Mutating an antibody Fv against a deazaflavin-dependent oxidoreductase

The target was a deazaflavin-dependent oxidoreductase of the nitroreductase family, from the Terrabacteria group.

Target sequence (residues cited without a prefix): MSDWNDKVIAEFRANGGQVGGHFAGEPLLLLHTVGAKSGQPRVHPMMYQKVDGGYAVFASKAGAPTNPDWYHNLIANPQTRAEIGTDTVELVARVATGDERERIWSAQKAAYPFFAEYERKTTRQIPVVVLEPAP

Starting Fv (heavy chain H: and light chain L:, each numbered sequentially): VH: EVHLVESGGGLVQPGRSLRLSCAASGFTLSKYNMHWVRQAPGKGLEWVSDINHKTGETGYADSVKGRFTVSRDNAKNSLYLQMNSLRGEDTAIYYCAKSDDYLDRDGLISPWVWGQGTTVTVSS VL: DIQMTQSPILLSASVGDRVTITCRASQSIDRILNWYQQRTNGSPRLLIYAASSLESGVPSRFSGSGSGTDFTLTINSLQPDDEADYYCQQVYSYQAYTFGAGTRLEIK

In silico complex, binder last:
Amino acid sequence: MSDWNDKVIAEFRANGGQVGGHFAGEPLLLLHTVGAKSGQPRVHPMMYQKVDGGYAVFASKAGAPTNPDWYHNLIANPQTRAEIGTDTVELVARVATGDERERIWSAQKAAYPFFAEYERKTTRQIPVVVLEPAP
Amino acid sequence: EVHLVESGGGLVQPGRSLRLSCAASGFTLSKYNMHWVRQAPGKGLEWVSDINHKTGETGYADSVKGRFTVSRDNAKNSLYLQMNSLRGEDTAIYYCAKSDDYLDRDGLISPWVWGQGTTVTVSS
Amino acid sequence: DIQMTQSPILLSASVGDRVTITCRASQSIDRILNWYQQRTNGSPRLLIYAASSLESGVPSRFSGSGSGTDFTLTINSLQPDDEADYYCQQVYSYQAYTFGAGTRLEIK
């Protein structure tokens, strides 16, 4: 767990989901996962895209050749929750595929062009994970 | 292809003003945080100023605060630095740079891409 | 401001050598550090971001390591084109970004 992420989490919680500085005005959530091997709870601050019926997060890892650990943790335990604003929302994760994935991914690259650079850096298809309210 | 070209440097007397320009091509400037950085002759790099792409808020190093103003013109895809009350210690090559700020679970990722620089000489 | 102490100031080495350049932060900056190359009469070129991530188009003989306060840039199998000044930069402190004083690498 990085010292920087701890400071972001603290600021997020103290300020109704807002984090200043580098991320002033950016949509952030705190994703709660369980370590796939350790079983330990983890909290990840992330940028998200609001989508129809939920939230999308991106396993880009800045274009690294492998998926991030949080992605593996989330796939192993897709029942999750996120802090968004002042709310904690129960969610179920799924990987978007086909036309849905392409629509969400295209919108993300249009809003944040550096995601296109991440895509170019790797041969893996960067997972687009949709977080939907739990039934 | 990302390209940044600075211009507007020159020789100027102390107390005078100068305006630098940075023309961007290959990317939309308003989508990125933009910076000015300077390098005095034979010295290292010093961050000068930035503008946040999302909020438009500006920041300045203490050494230039109150004298320099950063701005952008999104229609011209350009960044500017207005430098007033110039001093000898402002003599430097001035670079513009763009940064991609992204929050990864391992922390902040902020790679910078730089222009070619424009030289400002402040001399009596 | 966070001070970045870079060493050595001057490094002289031969083609084929392995060299290391170090950068120490005055407080923890996590992994939020960039490395740059600047050739004579050139502008800074990003080599490494996030302490250890290689920028696209940078040869794999360049690598970065470290976290917290202590960071290293390593160049394996020096090439003549590696003659340059090298700088570290912390981007941890918003609108207070600071650089190391630089390391000049000379090829014998």
């Amino acid at each position: 767990m990085s010292d920087w992420n701890d400071k972001v989490i603290a600021e997020f919680r103290a300020n109704g989901g807002q984090v200043g500085g580098h991320f002033a005005g950016e949509p952030l959530l705190l994703l709660h996962t369980v370590g796939a091997k350790s079983g330990q709870p983890r909290v990840h601050p992330m940028m998200y895209q609001k989508v129809d019926g939920g939230y999308a997060v991106f396993a880009s890892k800045a274009g690294a050749p492998t998926n991030p650990d949080w992605y593996h943790n989330l796939i192993a335990n897709p029942q999750t929750r996120a802090e968004i604003g002042t709310d904690t929302v129960e969610l179920v994760a799924r990987v978007a595929t086909g036309d849905e994935r392409e629509r969400i991914w295209s919108a993300q690259k249009a809003a944040y062009p550096f995601f296109a650079e991440y895509e170019r850096k790797t041969t893996r298809q960067i997972p687009v994970v949709v977080l939907e309210p739990a039934p | 292809e990302v390209h940044l070209v600075e211009s507007g440097g020159g020789l100027v007397q102390p107390g005078r003003s100068l305006r630098l320009s940075c023309a961007a091509s290959g990317f939309t400037l308003s989508k990125y945080n933009m910076h000015w950085v300077r390098q005095a002759p034979g010295k290292g790099l010093e961050w000068v100023s930035d503008i946040n792409h999302k909020t438009g808020e500006t920041g300045y190093a203490d050494s230039v605060k109150g004298r320099f103003t950063v701005s952008r013109d999104n229609a011209k895809n350009s960044l500017y630095l207005q430098m007033n009350s110039l001093r000898g210690e402002d003599t430097a090559i001035y670079y513009c740079a763009k940064s991609d700020d992204y929050l990864d679970r391992d922390g902040l990722i902020s790679p910078w891409v730089w222009g070619q620089g424009t030289t400002v000489t402040v001399s009596s | 401001d966070i001070q970045m102490t870079q060493s050595p100031i001057l490094l002289s080495a031969s083609v084929g050598d392995r060299v290391t350049i170090t950068c120490r932060a005055s407080q923890s900056i996590d992994r939020i550090l960039n490395w740059y190359q600047q050739r004579t009469n050139g502008s800074p070129r990003l080599l490494i971001y996030a302490a250890s991530s290689l920028e696209s188009g940078v040869p794999s003989r360049f690598s970065g390591s470290g976290s917290g306060t202590d960071f290293t840039l390593t160049i394996n199998s020096l090439q003549p084109d590696d003659e340059a000044d090298y700088y570290c930069q912390q981007v941890y402190s918003y609108q207070a970004y600071t650089f190391g004083a630089g390391t000049r690498l000379e090829i014998k």

Every structure and every effect on binding reported here came from computation, not from experiment.

Trial 1 changed H:leucine 103 to proline. Versus the parent, here the starting Fv, this variant was predicted to be the weaker binder. In CDR-H3, the leucine had rested against Trp4, Phe23, Leu28 and Pro45. Proline no longer reached Pro45, and the backbone of nearby H:Arg105 lost its hydrogen bond to Asn5. The short, rigid ring may have fitted this hydrophobic patch less well.

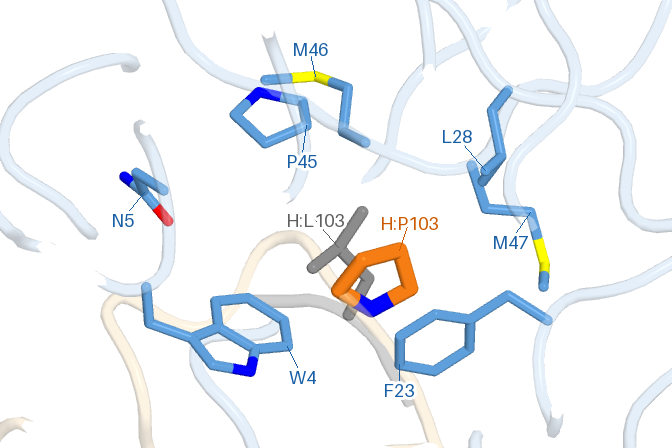
H:leucine 103 to proline, with the old side chain gray, the new one orange, and target residues including Trp4, Phe23, Leu28 and Pro45 blue. The close-ups each come from a single predicted structure, whose polar contacts are dashed; the description keeps to bonds found in a majority of the models.

In trial 2, H:asparagine 52 to histidine, swapped into the parent, boosted predicted binding. This CDR-H2 asparagine had only grazed Gly21, His22 and Ala24. Histidine hydrogen-bonded to the backbone of Gly21 and His22 and lay against Ala24. Its longer reach into this target loop apparently outweighed a lost bond from H:Lys31 to the Ala110 backbone. The variant became the parent.

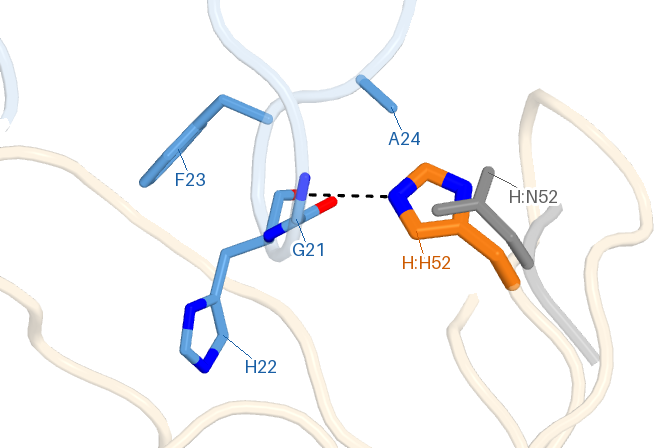
H:asparagine 52 to histidine, beside target Gly21, His22, Phe23 and Ala24.

For trial 3, the model suggested that H:arginine 105 to tyrosine left affinity about where it was. Both residues touched His44 and bonded to Asn5 through the CDR-H3 backbone. The aromatic ring added contact with Trp70 to no evident benefit, and arginine stayed.

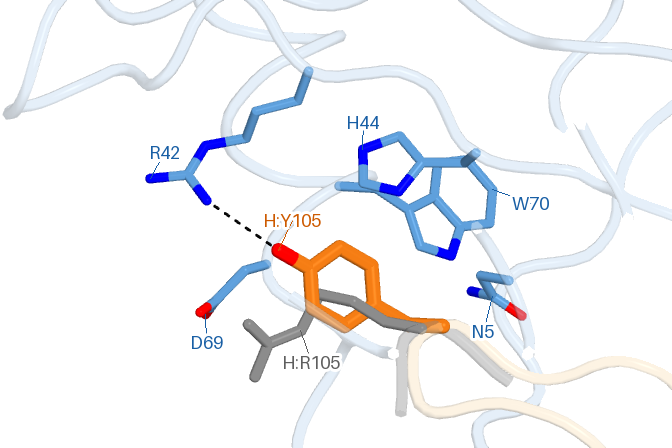
H:arginine 105 to tyrosine, with target Asn5, His44 and Trp70.

Trial 4 changed L:tyrosine 97 to leucine, and computed affinity came out far behind the parent's. This CDR-L3 tyrosine had merely brushed His22, while leucine made no lasting contact with the target. So small a difference did not explain the drop, though the ring may have supported the neighbouring binder loops.

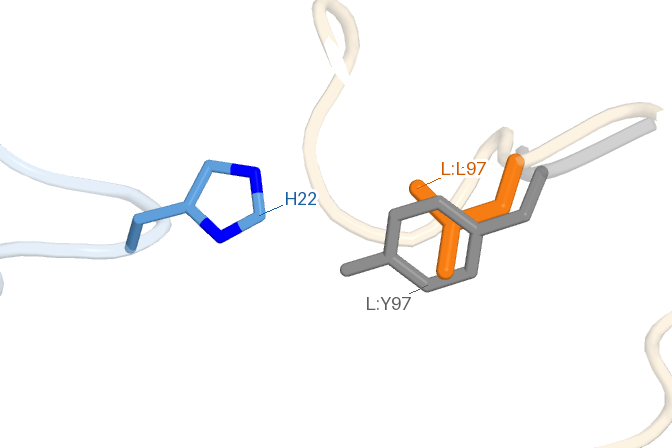
L:tyrosine 97 to leucine, with target His22.

In trial 5, H:leucine 108 to alanine yielded a much looser binder in the prediction. From CDR-H3, leucine had nestled among the rings of Trp4, His22 and Phe23. Alanine held none of them, and H:Tyr102 also lost contact with Phe114. A methyl group was probably too small to fill this aromatic cluster.

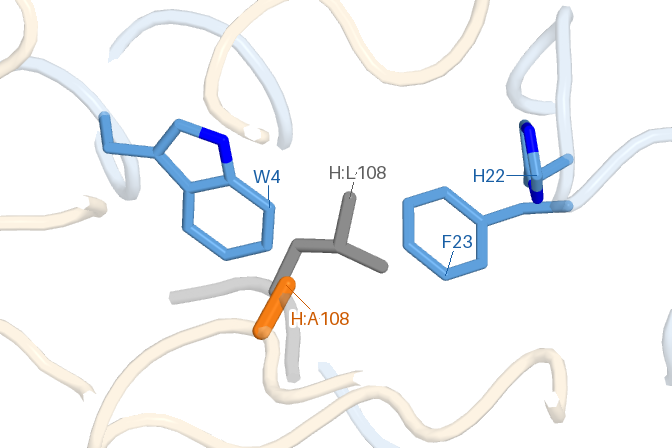
H:leucine 108 to alanine, with target Trp4, His22 and Phe23.

Trial 6, H:arginine 105 to lysine: essentially no predicted effect on binding. Lysine kept the positive charge and the main-chain bond to Asn5 but gave up contact with His44. Together with the tyrosine result, this suggested that the position depended little on arginine's side chain. The parent was retained.

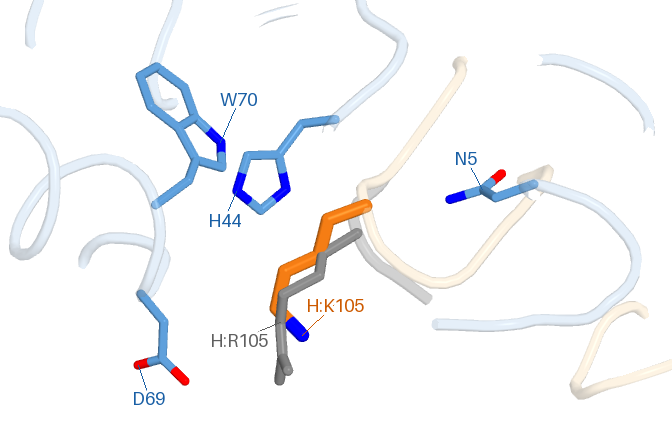
H:arginine 105 to lysine, with target Asn5, His44, Asp69 and Trp70.

Trial 7 changed H:tyrosine 102 to aspartate. Versus the parent, this variant was expected to be by far the weaker binder. The CDR-H3 tyrosine had hydrogen-bonded to Ser60 and sat against Phe114, Phe115 and Tyr118. Aspartate still touched Phe114 and Tyr118, even bonding to the latter, but lost Ser60 and Phe115. The binder also shifted, and H:Leu108 came away from Trp4 and His22. A short, charged group was presumably a poor match for this aromatic surface.

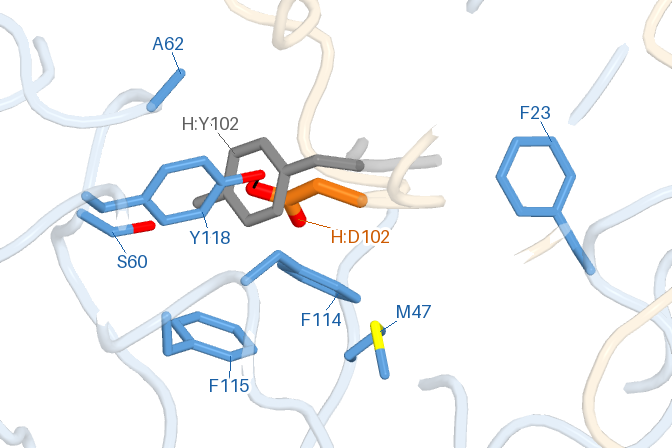
H:tyrosine 102 to aspartate, with target Ser60, Phe114, Phe115 and Tyr118.

In trial 8, H:isoleucine 109 to methionine, swapped into the parent, severely impaired modelled binding. Isoleucine had made only glancing contact with Ala62, and methionine found no stable partner. Next door, however, H:Leu108 lost Trp4 and His22, so the branched isoleucine may have helped hold CDR-H3 in shape.

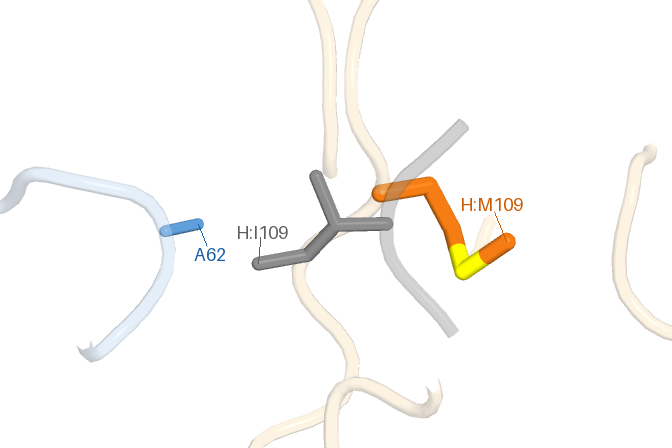
H:isoleucine 109 to methionine, with target Ala62.

For trial 9, the model suggested that H:leucine 108 to histidine left affinity far lower than before. Histidine kept Trp4 and Phe23 but not His22, which also lost its hydrogen bond with the L:Val91 backbone. Alanine had likewise lost His22, suggesting that this site needed leucine's nonpolar shape as well as its bulk.

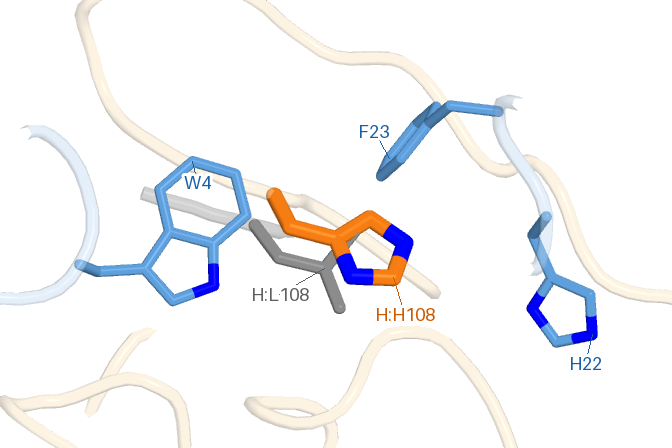
H:leucine 108 to histidine, with target Trp4, His22 and Phe23.

Trial 10 changed H:tyrosine 102 to alanine. Set against the parent, its predicted affinity came out far behind. Alanine still touched Phe114 and Tyr118 but, like aspartate, lost Phe115 and the bond to Ser60. No charge was introduced here, so the missing ring and hydroxyl were the likelier common cause.

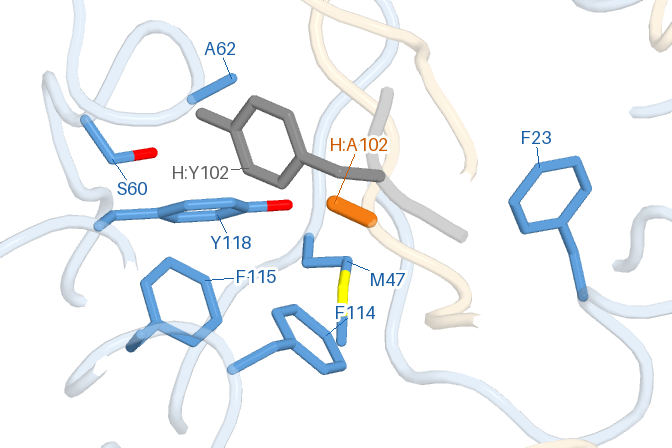
H:tyrosine 102 to alanine, with target Ser60, Phe114, Phe115 and Tyr118.

In trial 11, H:histidine 53 to lysine and L:serine 93 to glycine, applied together, yielded a looser predicted binder. In CDR-H2, lysine replaced a hydrogen bond to Glu26 with a salt bridge, but H:His52 lost its bond to the His22 backbone and H:Lys54 came off Gly25. Neither residue at L:93 engaged the target steadily, though glycine could have made CDR-L3 more flexible. The two effects could not be separated, and neither mutation was kept.

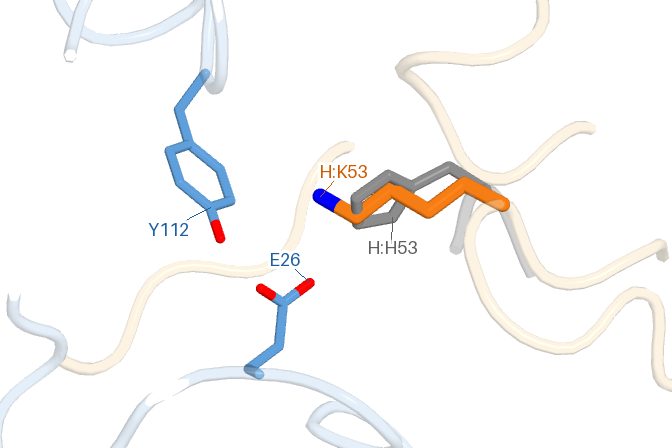
H:histidine 53 to lysine, with target Glu26 and Tyr112.

Trial 12, H:lysine 98 to histidine with H:aspartate 106 to threonine: strongly unfavorable for predicted binding. In the parent's CDR-H3, H:Lys98 had formed a salt bridge with Glu117, while H:Asp106 had skimmed Ser2 and Asn5. The variant could not be placed reliably on the target, so its contacts were unknown. Losing the salt bridge was a plausible cost, but neither mutation was tested alone.

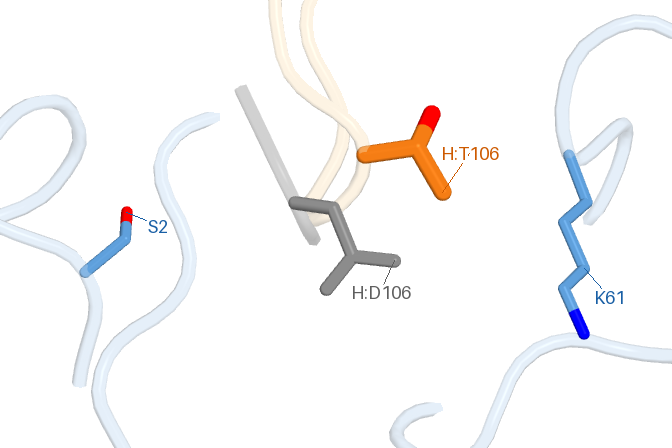
H:aspartate 106 to threonine, with target Ser2 and Lys61.

Trial 13 changed H:histidine 52 to leucine. Versus the parent, the variant was modelled as the weaker binder. Leucine only brushed Gly21, giving up the Ala24 contact and the hydrogen bonds to the Gly21 and His22 backbone. With asparagine seemingly too short and leucine nonpolar, histidine appeared to supply both reach and hydrogen bonding.

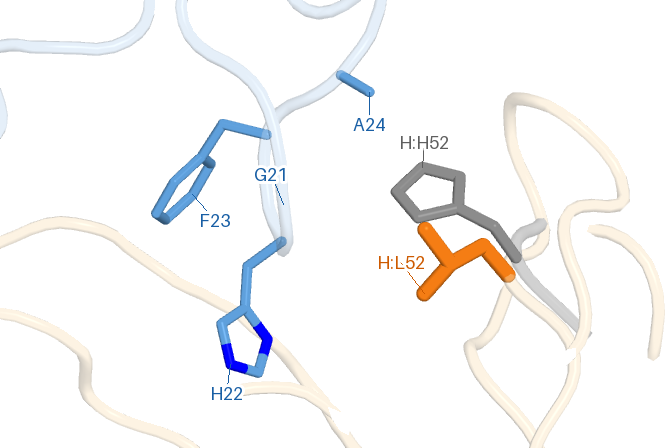
H:histidine 52 to leucine, beside target Gly21, His22, Phe23 and Ala24.

In trial 14, L:tyrosine 92 to threonine, swapped into the parent, boosted computed binding. The smaller CDR-L3 residue stayed against Trp4 but lost tyrosine's hydrogen bonds to Asp3 and Lys7. Elsewhere, H:Tyr102 bonded to Gln108, H:Leu103 reached Met46, H:Arg105 bonded to His44, and L:Asp30 no longer sat close to the like-charged Asp3. The gain may therefore have been indirect, with less bulk letting CDR-H3 settle closer. This variant became the parent.

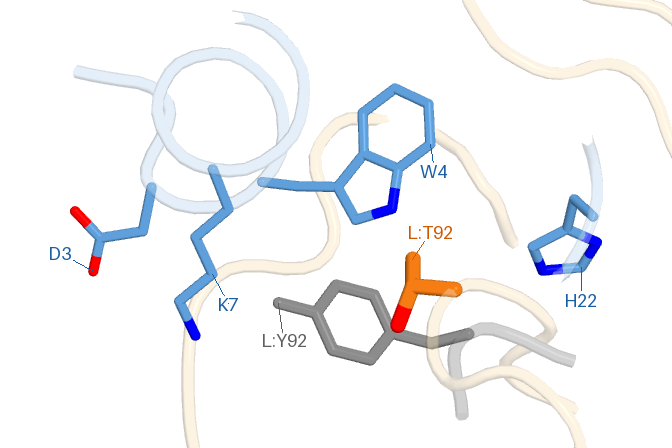
L:tyrosine 92 to threonine, with target Asp3, Trp4, Lys7 and His22.

For trial 15, the model suggested that H:tyrosine 32 to serine with H:arginine 105 to aspartate left affinity higher than before. In CDR-H1, serine gave up tyrosine's contact with Pro113. Aspartate lost the Met46 and Trp70 contacts that arginine made in this parent, but still touched and hydrogen-bonded to His44, and its backbone regained the bond to Asn5. H:Asp101 also bonded to His22 and settled against it and Phe23. A better-seated CDR-H3 was one possible explanation, though neither mutation could be credited alone. Both were carried forward.

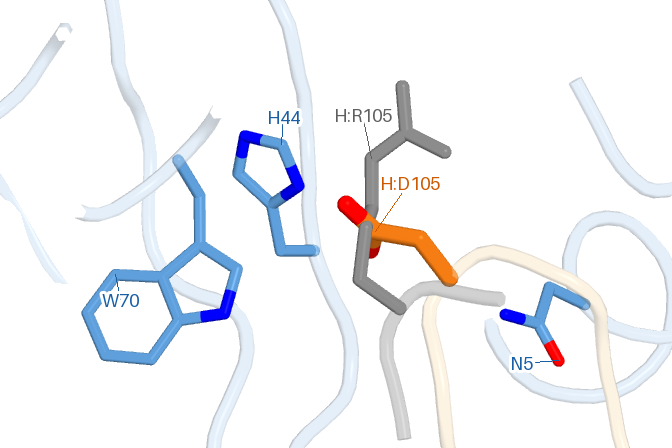
H:arginine 105 to aspartate, with the old binder laid onto the new pose, beside target Asn5, His44 and Trp70.

Trial 16 changed L:tyrosine 49 to phenylalanine, and predicted affinity came out about even with the parent's. Removing the hydroxyl from this framework residue reduced a hydrogen bond with Lys121 to a faint contact. That bond seemed to contribute little, perhaps because water could replace it. Tyrosine stayed.

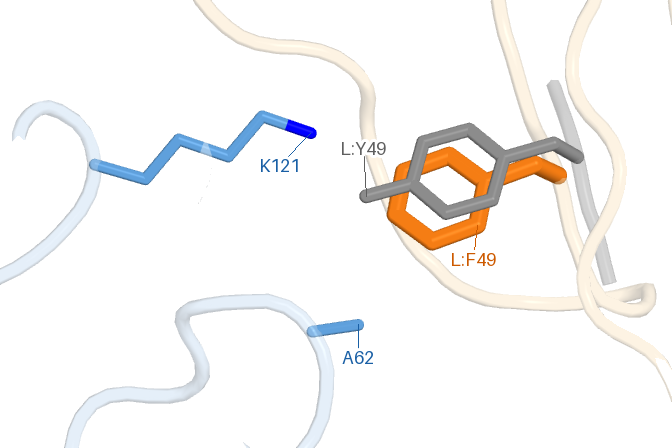
L:tyrosine 49 to phenylalanine, with target Ala62 and Lys121.

The best design came from trial 15 and was predicted to bind far better than the starting Fv, with a confidently modelled interface. It carried H:tyrosine 32 to serine, H:asparagine 52 to histidine, H:arginine 105 to aspartate and L:tyrosine 92 to threonine.

Final Fv: VH: EVHLVESGGGLVQPGRSLRLSCAASGFTLSKSNMHWVRQAPGKGLEWVSDIHHKTGETGYADSVKGRFTVSRDNAKNSLYLQMNSLRGEDTAIYYCAKSDDYLDDDGLISPWVWGQGTTVTVSS VL: DIQMTQSPILLSASVGDRVTITCRASQSIDRILNWYQQRTNGSPRLLIYAASSLESGVPSRFSGSGSGTDFTLTINSLQPDDEADYYCQQVTSYQAYTFGAGTRLEIK

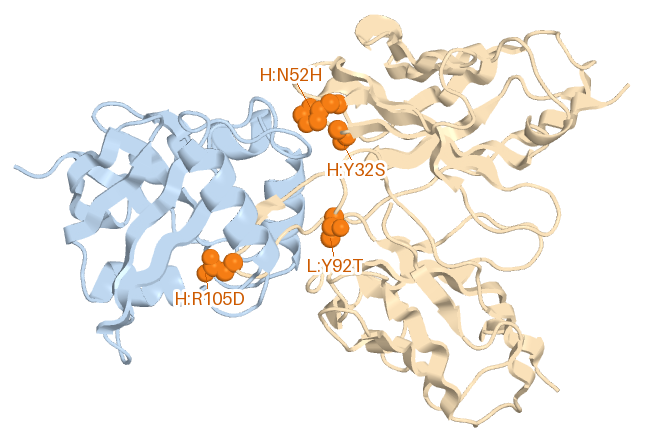
The whole final complex, with the target pale blue, the binder pale orange and the side chains that differ from the start as orange spheres.

Against this target, the predictions favored a CDR-H3 that filled the aromatic and hydrophobic patches. That meant tyrosine at H:102 to span Ser60, Phe114, Phe115 and Tyr118, leucine at H:103 for Phe23, Leu28 and Pro45, and leucine at H:108 for Trp4, His22 and Phe23. Around this core they favored histidine at H:52 to bond with the target backbone at His22, and the smaller threonine over tyrosine at L:92 beside Trp4. Position H:105 was permissive, with every residue tried able to bond to Asn5 through its backbone, and aspartate was favored in combination with serine at H:32. The hydroxyl at L:49 appeared dispensable.

The predictions disfavored smaller or more polar replacements in the core, proline at H:103 and nonpolar leucine at H:52. They also argued for keeping L:Tyr97 and H:Ile109, although both had little direct contact when replaced. On the weaker evidence of paired mutations, they favored leaving H:His53, L:Ser93, H:Lys98 and H:Asp106 alone.